# Fitting a Minibinder to the Sheet of a Lipocalin-like Protein

A phenylalanine presents its aromatic ring from a β-strand of the target, a lipocalin-like domain-containing protein from Bacteroidia. Glycines, valines and a histidine share this face of the sheet, which an 83-residue minibinder covers with a helix and several strands. None of these binders has been made or assayed, so every structure and binding effect is a prediction.

Target sequence: MKSLTGRWTFNEDFGFGKDEGFAEFTQIGEALTGVVVYTERIDDETPFRVQQDVEGSFDGVTFKVTGTKVELLDVEKEFEYHLDTWEGILNANNQIVGHSYDDHDCFGVFVMEPIES

Starting binder: VIRLRPLSPDDFRRATPEEIREAGRFFVEALRRGEAVYARVEVDGRRFQGFVLADPDDPSRVLALLLDDDGLYPLTGVIERID

Predicted complex (target, then binder):
């Protein structure tokens, strides 16, 4: 089974905005923990920084992680940011490709690619 | 690179949020089943990445969900060439 431990680029599009940044995972068995860190750009708004701590699983084919904690950086005004779930597949090109959703009907498509060390 | 020609160029537009929900789930499931690929795609000289799978209702054409710097674009098309 391929291990997802390491750093990954992160790009996501949810229709009215985009996320760009990175993810970092630690895999033990099928369990994943880590963080997704990105700049979120929504049309006509000032970009802001998001960090979500995540946990989930990878069974060699299917990837799924869910946010457990979120931190917003460089925001002037506190607002509620909903935790995301990212579900996808590790493809033959070593990309994790999938879709994302939160409990507030925000949906996206994402790609993660390994960052070589 | 998969070079696609859209069947309906006038309908080649950014997905709505509802379309993203349905298309994202559909294409990720197809990818998991080995029925779709995620590849570099070109349409009329514009470069994308995205999901491509054979249309289950018409095997002469493909269904795609393409991404570029501006957004997500669902389309039905015909493969012109694969490089």
């Amino acid at each position: 089974m391929k291990s997802l431990t390491g750093r990954w680029t992160f790009n996501e599009d949810f229709g009215f905005g985009k996320d760009e940044g990175f993810a970092e995972f630690t895999q033990i068995g099928e369990a994943l923990t880590g963080v997704v860190v990105y700049t979120e750009r929504i049309d006509d708004e000032t970009p802001f920084r998001v960090q979500q701590d995540v946990e989930g699983s990878f069974d060699g084919v299917t990837f799924k992680v869910t946010g457990t904690k979120v931190e917003l950086l460089d925001v002037e005004k506190e607002f509620e940011y909903h935790l995301d779930t990212w579900e996808g597949i590790l493809n033959a090109n070593n990309q994790i490709v999938g879709h994302s959703y939160d409990d507030h009907d925000c949906f996206g498509v994402f790609v993660m690619e390994p960052i070589e060390s | 690179v998969i070079r696609l020609r859209p069947l309906s160029p006038d309908d080649f537009r950014r997905a709505t949020p509802e379309e993203i929900r349905e298309a994202g789930r559909f294409f990720v499931e197809a990818l998991r089943r080995g029925e779709a690929v995620y590849a570099r795609v070109e349409v009329d000289g514009r470069r994308f990445q995205g999901f491509v799978l054979a249309d289950p209702d018409d095997p002469s054409r493909v269904l795609a969900l393409l991404l570029d710097d501006d957004g997500l674009y669902p389309l039905t098309g015909v493969i012109e060439r694969i490089d």

That ring belongs to target Phe107, which meets Ile20 and Arg21 of the binder's helix. Farther along the helix, Val28 rests against target Gly98 and His99, while the binder's strands cover target Val97, Val109 and Val111. Each trial makes substitutions in the working design, meaning the best binder so far, and is judged against it.

## The valine patch

Trial 1 makes Tyr38→Trp, which is predicted to improve binding greatly. On the binder's third strand, tyrosine contacts target Gln95, Val97 and Val111, whereas tryptophan trades Gln95 for Val109. Its larger ring probably covers the nonpolar valines more fully. Elsewhere, binder Leu67 reaches target Asp13, while binder Arg32 and Phe51 leave target Ile89 and Val97, respectively. Trp38 enters the working design.

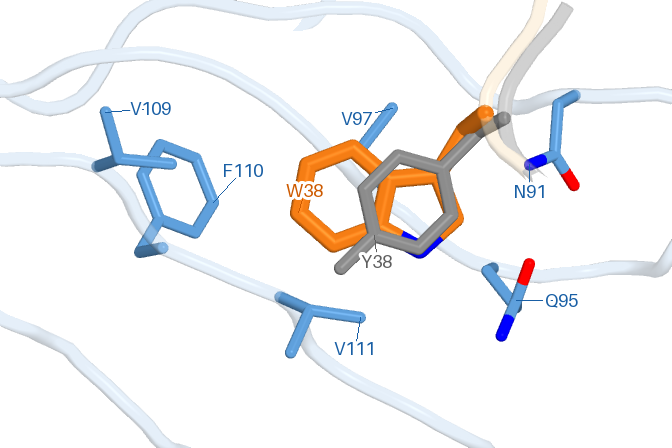
Tyr38→Trp near target Val97, Val109 and Val111, with the old side chain gray, the new one orange and target residues blue. Each close-up shows one of several predicted models, with close polar atoms joined by dashes; the discussion ignores those that don't recur across predictions.

## The helix and its surroundings

With Arg21→Lys + Val28→Thr + Leu72→Tyr in trial 2, the modelled interaction gets much weaker. Each position keeps its partners, and the binder even adds hydrogen bonds to the target backbone, from Thr28 to His99 and from Tyr72, on the sixth strand, to Val109. Burying hydroxyl groups may cost more than those bonds repay, although no single substitution can be blamed.

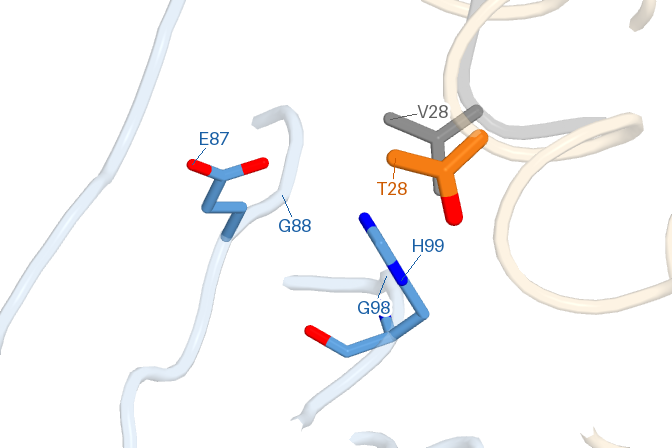
Val28→Thr beside target Gly88, Gly98 and His99.

Trial 3 combines Arg21→Glu + Gln49→Met + Gly71→His and gives a large predicted loss. Beforehand, binder Arg21 lies against target Phe107, while strand residues Gln49 and Gly71 only skim the target. The variant cannot be placed reliably, so its contacts are unknown. Reversing the charge beside Phe107 is one possible cause.

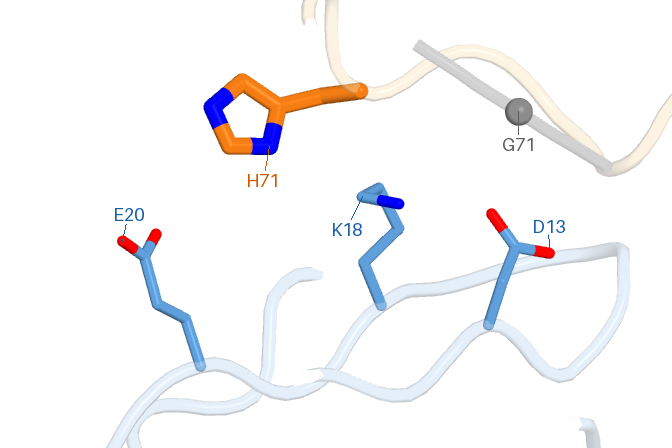
Gly71→His, laid onto the earlier design's pose, near target Asp13, Lys18 and Glu20.

The binder of trial 4, Ile20→Ala + Arg21→Tyr + Leu31→Glu, is far less likely to bind, by the model. No dependable complex emerges. Alanine removes much of the side chain that meets target Phe14, Phe107 and Gly108, and glutamate puts a charge where leucine meets target Ile89. Either could undermine the helix's nonpolar seating.

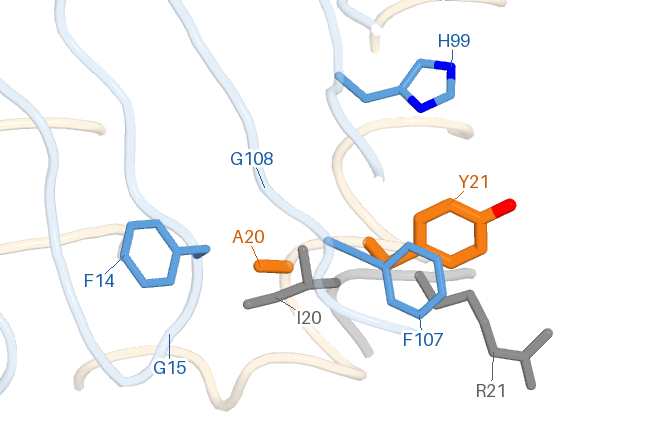
Ile20→Ala and Arg21→Tyr near target Phe14, Phe107 and Gly108.

## The margins of the interface

In trial 5, Pro56→Arg + Pro74→Val outperforms the working design in silico. Neither position, one in a loop and one on the sixth strand, steadily touches the target before or after. However, binder Leu65 and Leu67 now meet target Val109, with Leu67 leaving target Asp13. Binder Arg14 loses a salt bridge to target Asp43, and binder Ile20 leaves target Phe14. Valine suits a strand better than proline and may let the sheet settle differently, but its effect is not isolated. Both substitutions are carried forward.

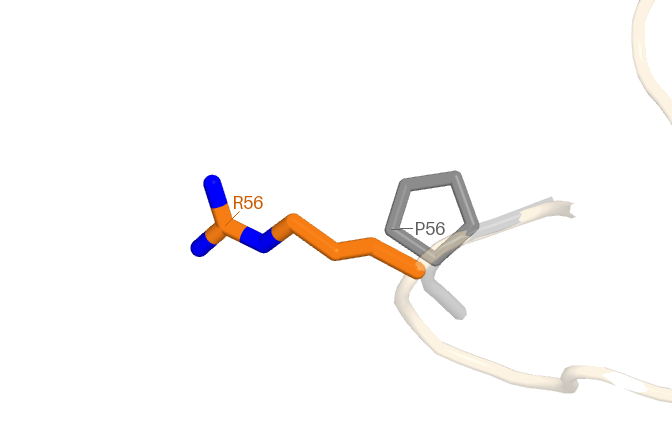
Pro56→Arg, with no target residue close enough to be drawn.

Arg25→Asn + Gly71→Tyr, in trial 6, is predicted to impair binding. Helix residue Arg25 leans on target His99, which the shorter asparagine only grazes, and tyrosine engages target Asp13 no more than glycine does. Binder Arg14 gains a hydrogen bond to the backbone of target Gly15, but binder Leu67 leaves target Val109. The thinner packing may explain the result.

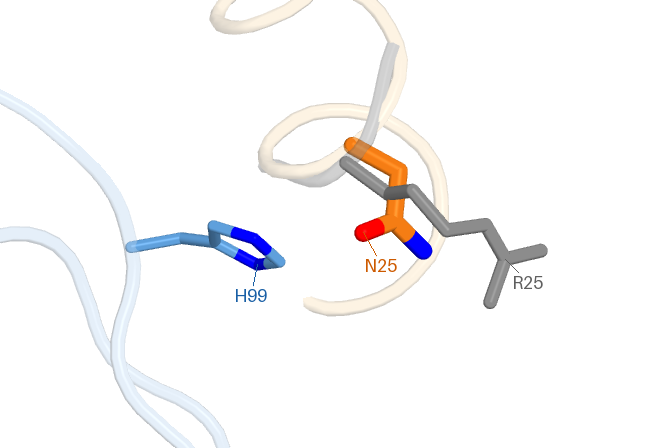
Arg25→Asn next to target His99.

## Across the nonpolar face

Trial 7 pairs Trp38→Gln + Asp68→Glu, for a large predicted loss. The variant has no trustworthy placement. Glutamate could in principle keep the hydrogen bond from the backbone of binder Asp68 to target Lys18. Suspicion therefore falls more on glutamine, a small polar replacement for the ring covering the target's valines.

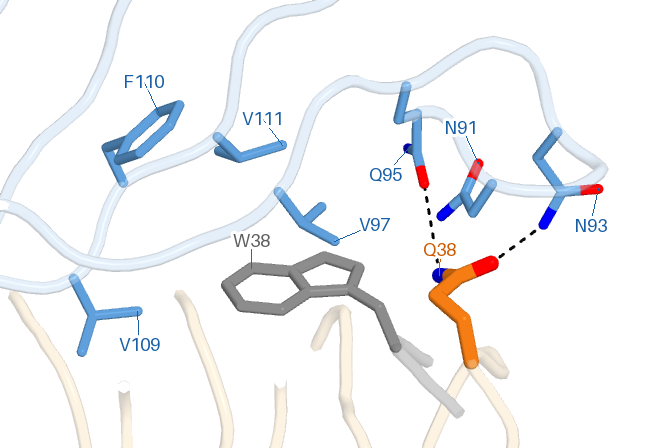
Trp38→Gln near target Gln95, Val97, Val109 and Val111.

Ile20→Thr stands alone in trial 8 and underperforms in silico. Threonine still contacts target Phe107 and Gly108, so the partners alone do not explain the difference. Both side chains are β-branched, which suggests that isoleucine's greater size and nonpolar character matter beside the aromatic ring.

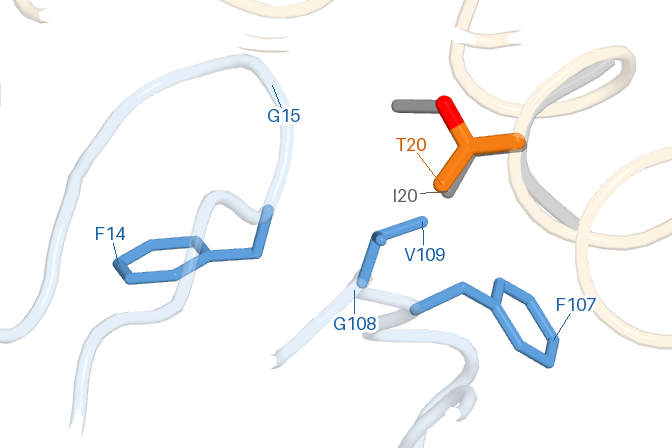
Ile20→Thr beside target Phe14, Phe107 and Gly108.

Trial 9 introduces Arg21→Gln + Val28→Ile + Gly71→Glu, and the modelled interaction gets far weaker. With the new arrangement uncertain, only the old contacts offer clues. Isoleucine may crowd target Gly98 and His99, glutamine may cover target Phe107 less well, and glutamate may repel target Asp13.

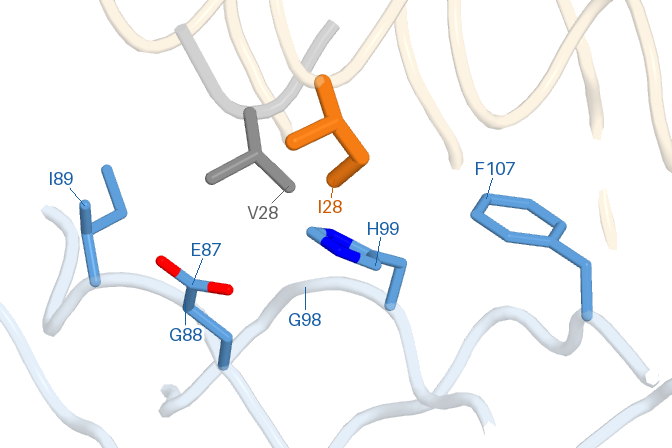
Val28→Ile near target Gly88, Gly98 and His99.

In trial 10, Arg14→Tyr + Leu65→Met + Gly71→Tyr brings a predicted loss. Binder position 14, on the second strand, gives up a faint contact with target Gly15, and position 71 stays marginal. Perhaps more importantly, target Val109 loses cover from the binder's fifth strand, where Met65 only brushes it and Leu67 withdraws.

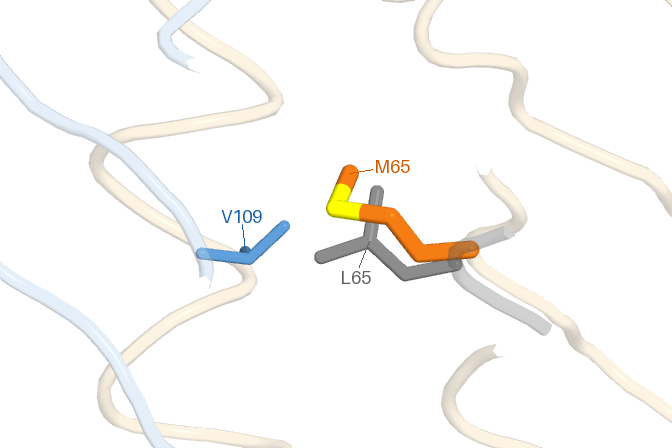
Leu65→Met beside target Val109.

Gln49→Trp + Asp68→Gly leaves the binder of trial 11 less likely to bind, by the model. Gln49 lightly touches target Gln95 and Val111, whereas tryptophan, despite its bulk, grazes only Gln95. Gly68 preserves the backbone hydrogen bond to target Lys18. Binder Leu65 slips off target Val109, possibly because glycine loosens their shared binder strand.

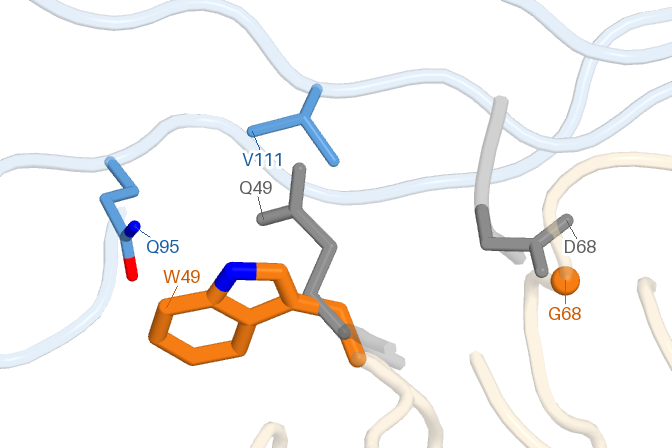
Asp68→Gly and Gln49→Trp, with target Gln95 and Val111.

Trial 12 isolates Trp38→Arg, which is predicted to impair binding severely. The model no longer settles on a convincing complex. Arginine is long, but its charged tip seems a poor match for target Val97, Val109 and Val111. Together with the tyrosine and glutamine variants, this points to a preference for a broad hydrophobic ring.

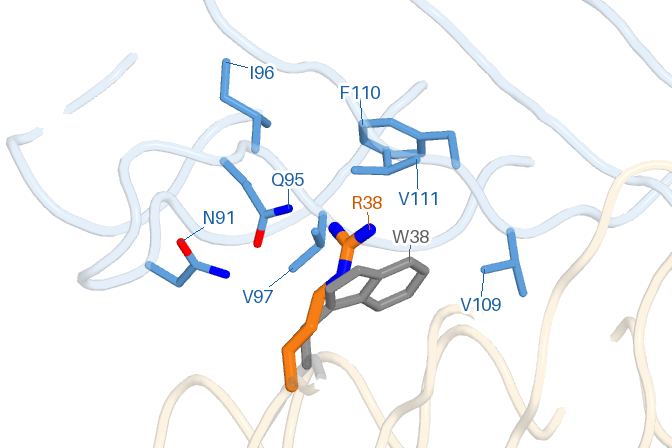
Trp38→Arg, laid onto the earlier design's pose, near target Val97, Val109 and Val111.

Val28→Ala + Leu72→Val underperforms by a wide margin in silico in trial 13. Both side chains shrink, one facing target Gly98 and His99 and the other target Asp13 and Val109. The new contacts cannot be read with confidence, but gaps in the packing are a plausible cause.

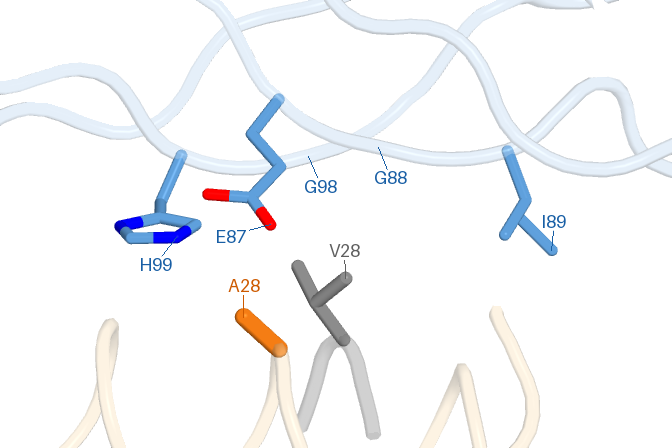
Val28→Ala near target Gly88, Gly98 and His99.

## Around target His99, Asp13 and Lys18

Trial 14 makes Ala23→Leu + Arg25→Gln + Asp68→Asn, and the modelled interaction gets stronger. The contacts do not show why. Helix position 23 still has no steady partner on the target, Gln25 retains target His99, and Asn68 retains the backbone hydrogen bond to target Lys18. Leucine might support the binder's own fold, but the credit cannot be divided. All three substitutions join the working design.

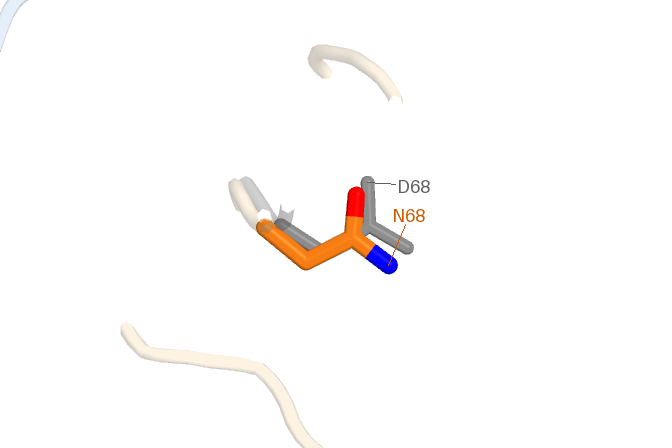
Asp68→Asn, with no target residue near enough to be drawn.

For Gly24→Ile + Leu67→Ala in trial 15, the predicted loss is large. Helix residue Gly24 just touches target His99, and a branched side chain there could push the helix away. Alanine, meanwhile, shortens a residue that reaches target Val109. Both explanations are tentative, since the variant's position is unresolved.

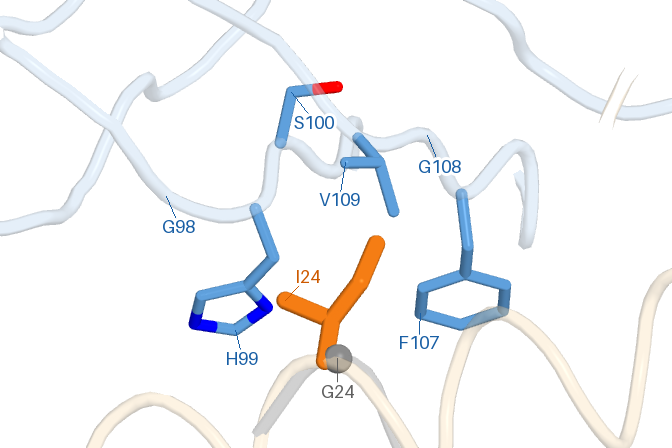
Gly24→Ile, laid onto the earlier design's pose, near target Gly98, His99 and Phe107.

Leu72→Lys, in trial 16, makes the design much less likely to bind, by the model. Yet lysine keeps leucine's contacts with target Asp13 and Val109, adding a salt bridge to Asp13 and a hydrogen bond to its backbone. The cost of stripping water from a charge beside Val109 probably outweighs these additions.

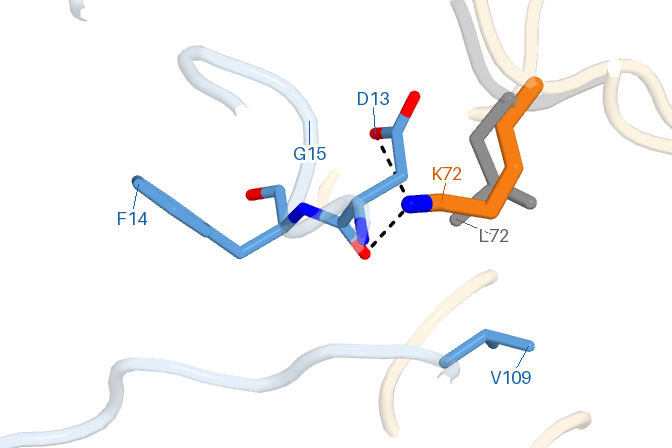
Leu72→Lys beside target Asp13 and Val109.

Trial 17, Asp69→Ala, leaves predicted binding essentially unchanged. This loop position loses its backbone hydrogen bond to target Lys18 and keeps only a glancing contact, suggesting that neither the bond nor the carboxylate contributes much. The working design retains Asp69.

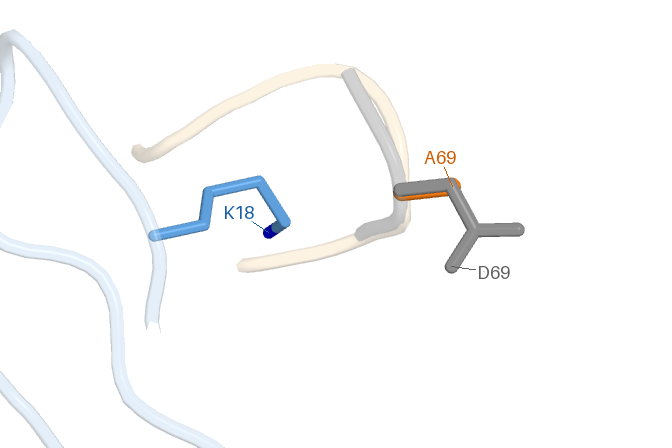
Asp69→Ala next to target Lys18.

In trial 18, Arg14→Tyr + Val28→Ser + Gly71→Val is predicted to impair binding greatly. Binder positions 14 and 71 have little or no target contact either way. Ser28 hydrogen-bonds to the side chain and backbone of target His99 but gives up valine's contacts with target Gly88 and Gly98, and binder Leu65 leaves target Val109. As with threonine, polar bonds seem a poor exchange for valine's nonpolar fit.

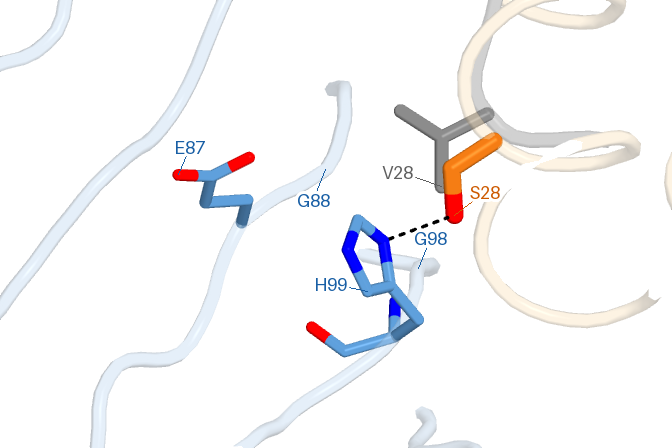
Val28→Ser near target Gly88, Gly98 and His99.

## The whole interface

The best design comes from trial 14 and far outperforms the starting binder in silico. It carries Ala23→Leu + Arg25→Gln + Tyr38→Trp + Pro56→Arg + Asp68→Asn + Pro74→Val.

Final binder: VIRLRPLSPDDFRRATPEEIRELGQFFVEALRRGEAVWARVEVDGRRFQGFVLADRDDPSRVLALLLNDDGLYVLTGVIERID

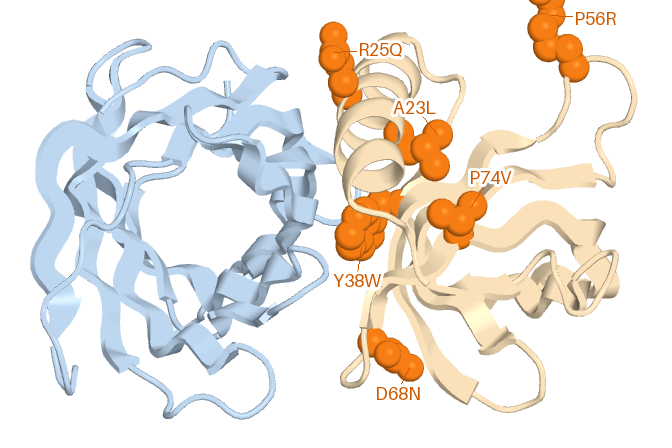
The final complex, with the target pale blue, the binder pale orange and side chains that differ from the start as orange spheres.

The predictions favor close nonpolar coverage of the target's sheet. The clearest evidence supports tryptophan at binder position 38 over the target's valines, isoleucine at 20 against target Phe107, and leucine at 72 beside target Val109. Combined substitutions also suggest keeping binder Leu65 and Leu67 on that valine, Val28 against target Gly88, Gly98 and His99, and a tiny residue at 24.

Around this core, the favored binder sets Arg21 against target Phe107, Gln25 against target His99, Leu31 against target Ile89, and Phe51 against target Gly98 and Val109. Asn68 reaches target Lys18 through the binder's backbone, while position 69 tolerates alanine. The predictions argue against shrinking the central hydrophobic side chains, crowding the helix against the sheet, or placing hydroxyls and charges in the nonpolar core, even when they form new hydrogen bonds or a salt bridge.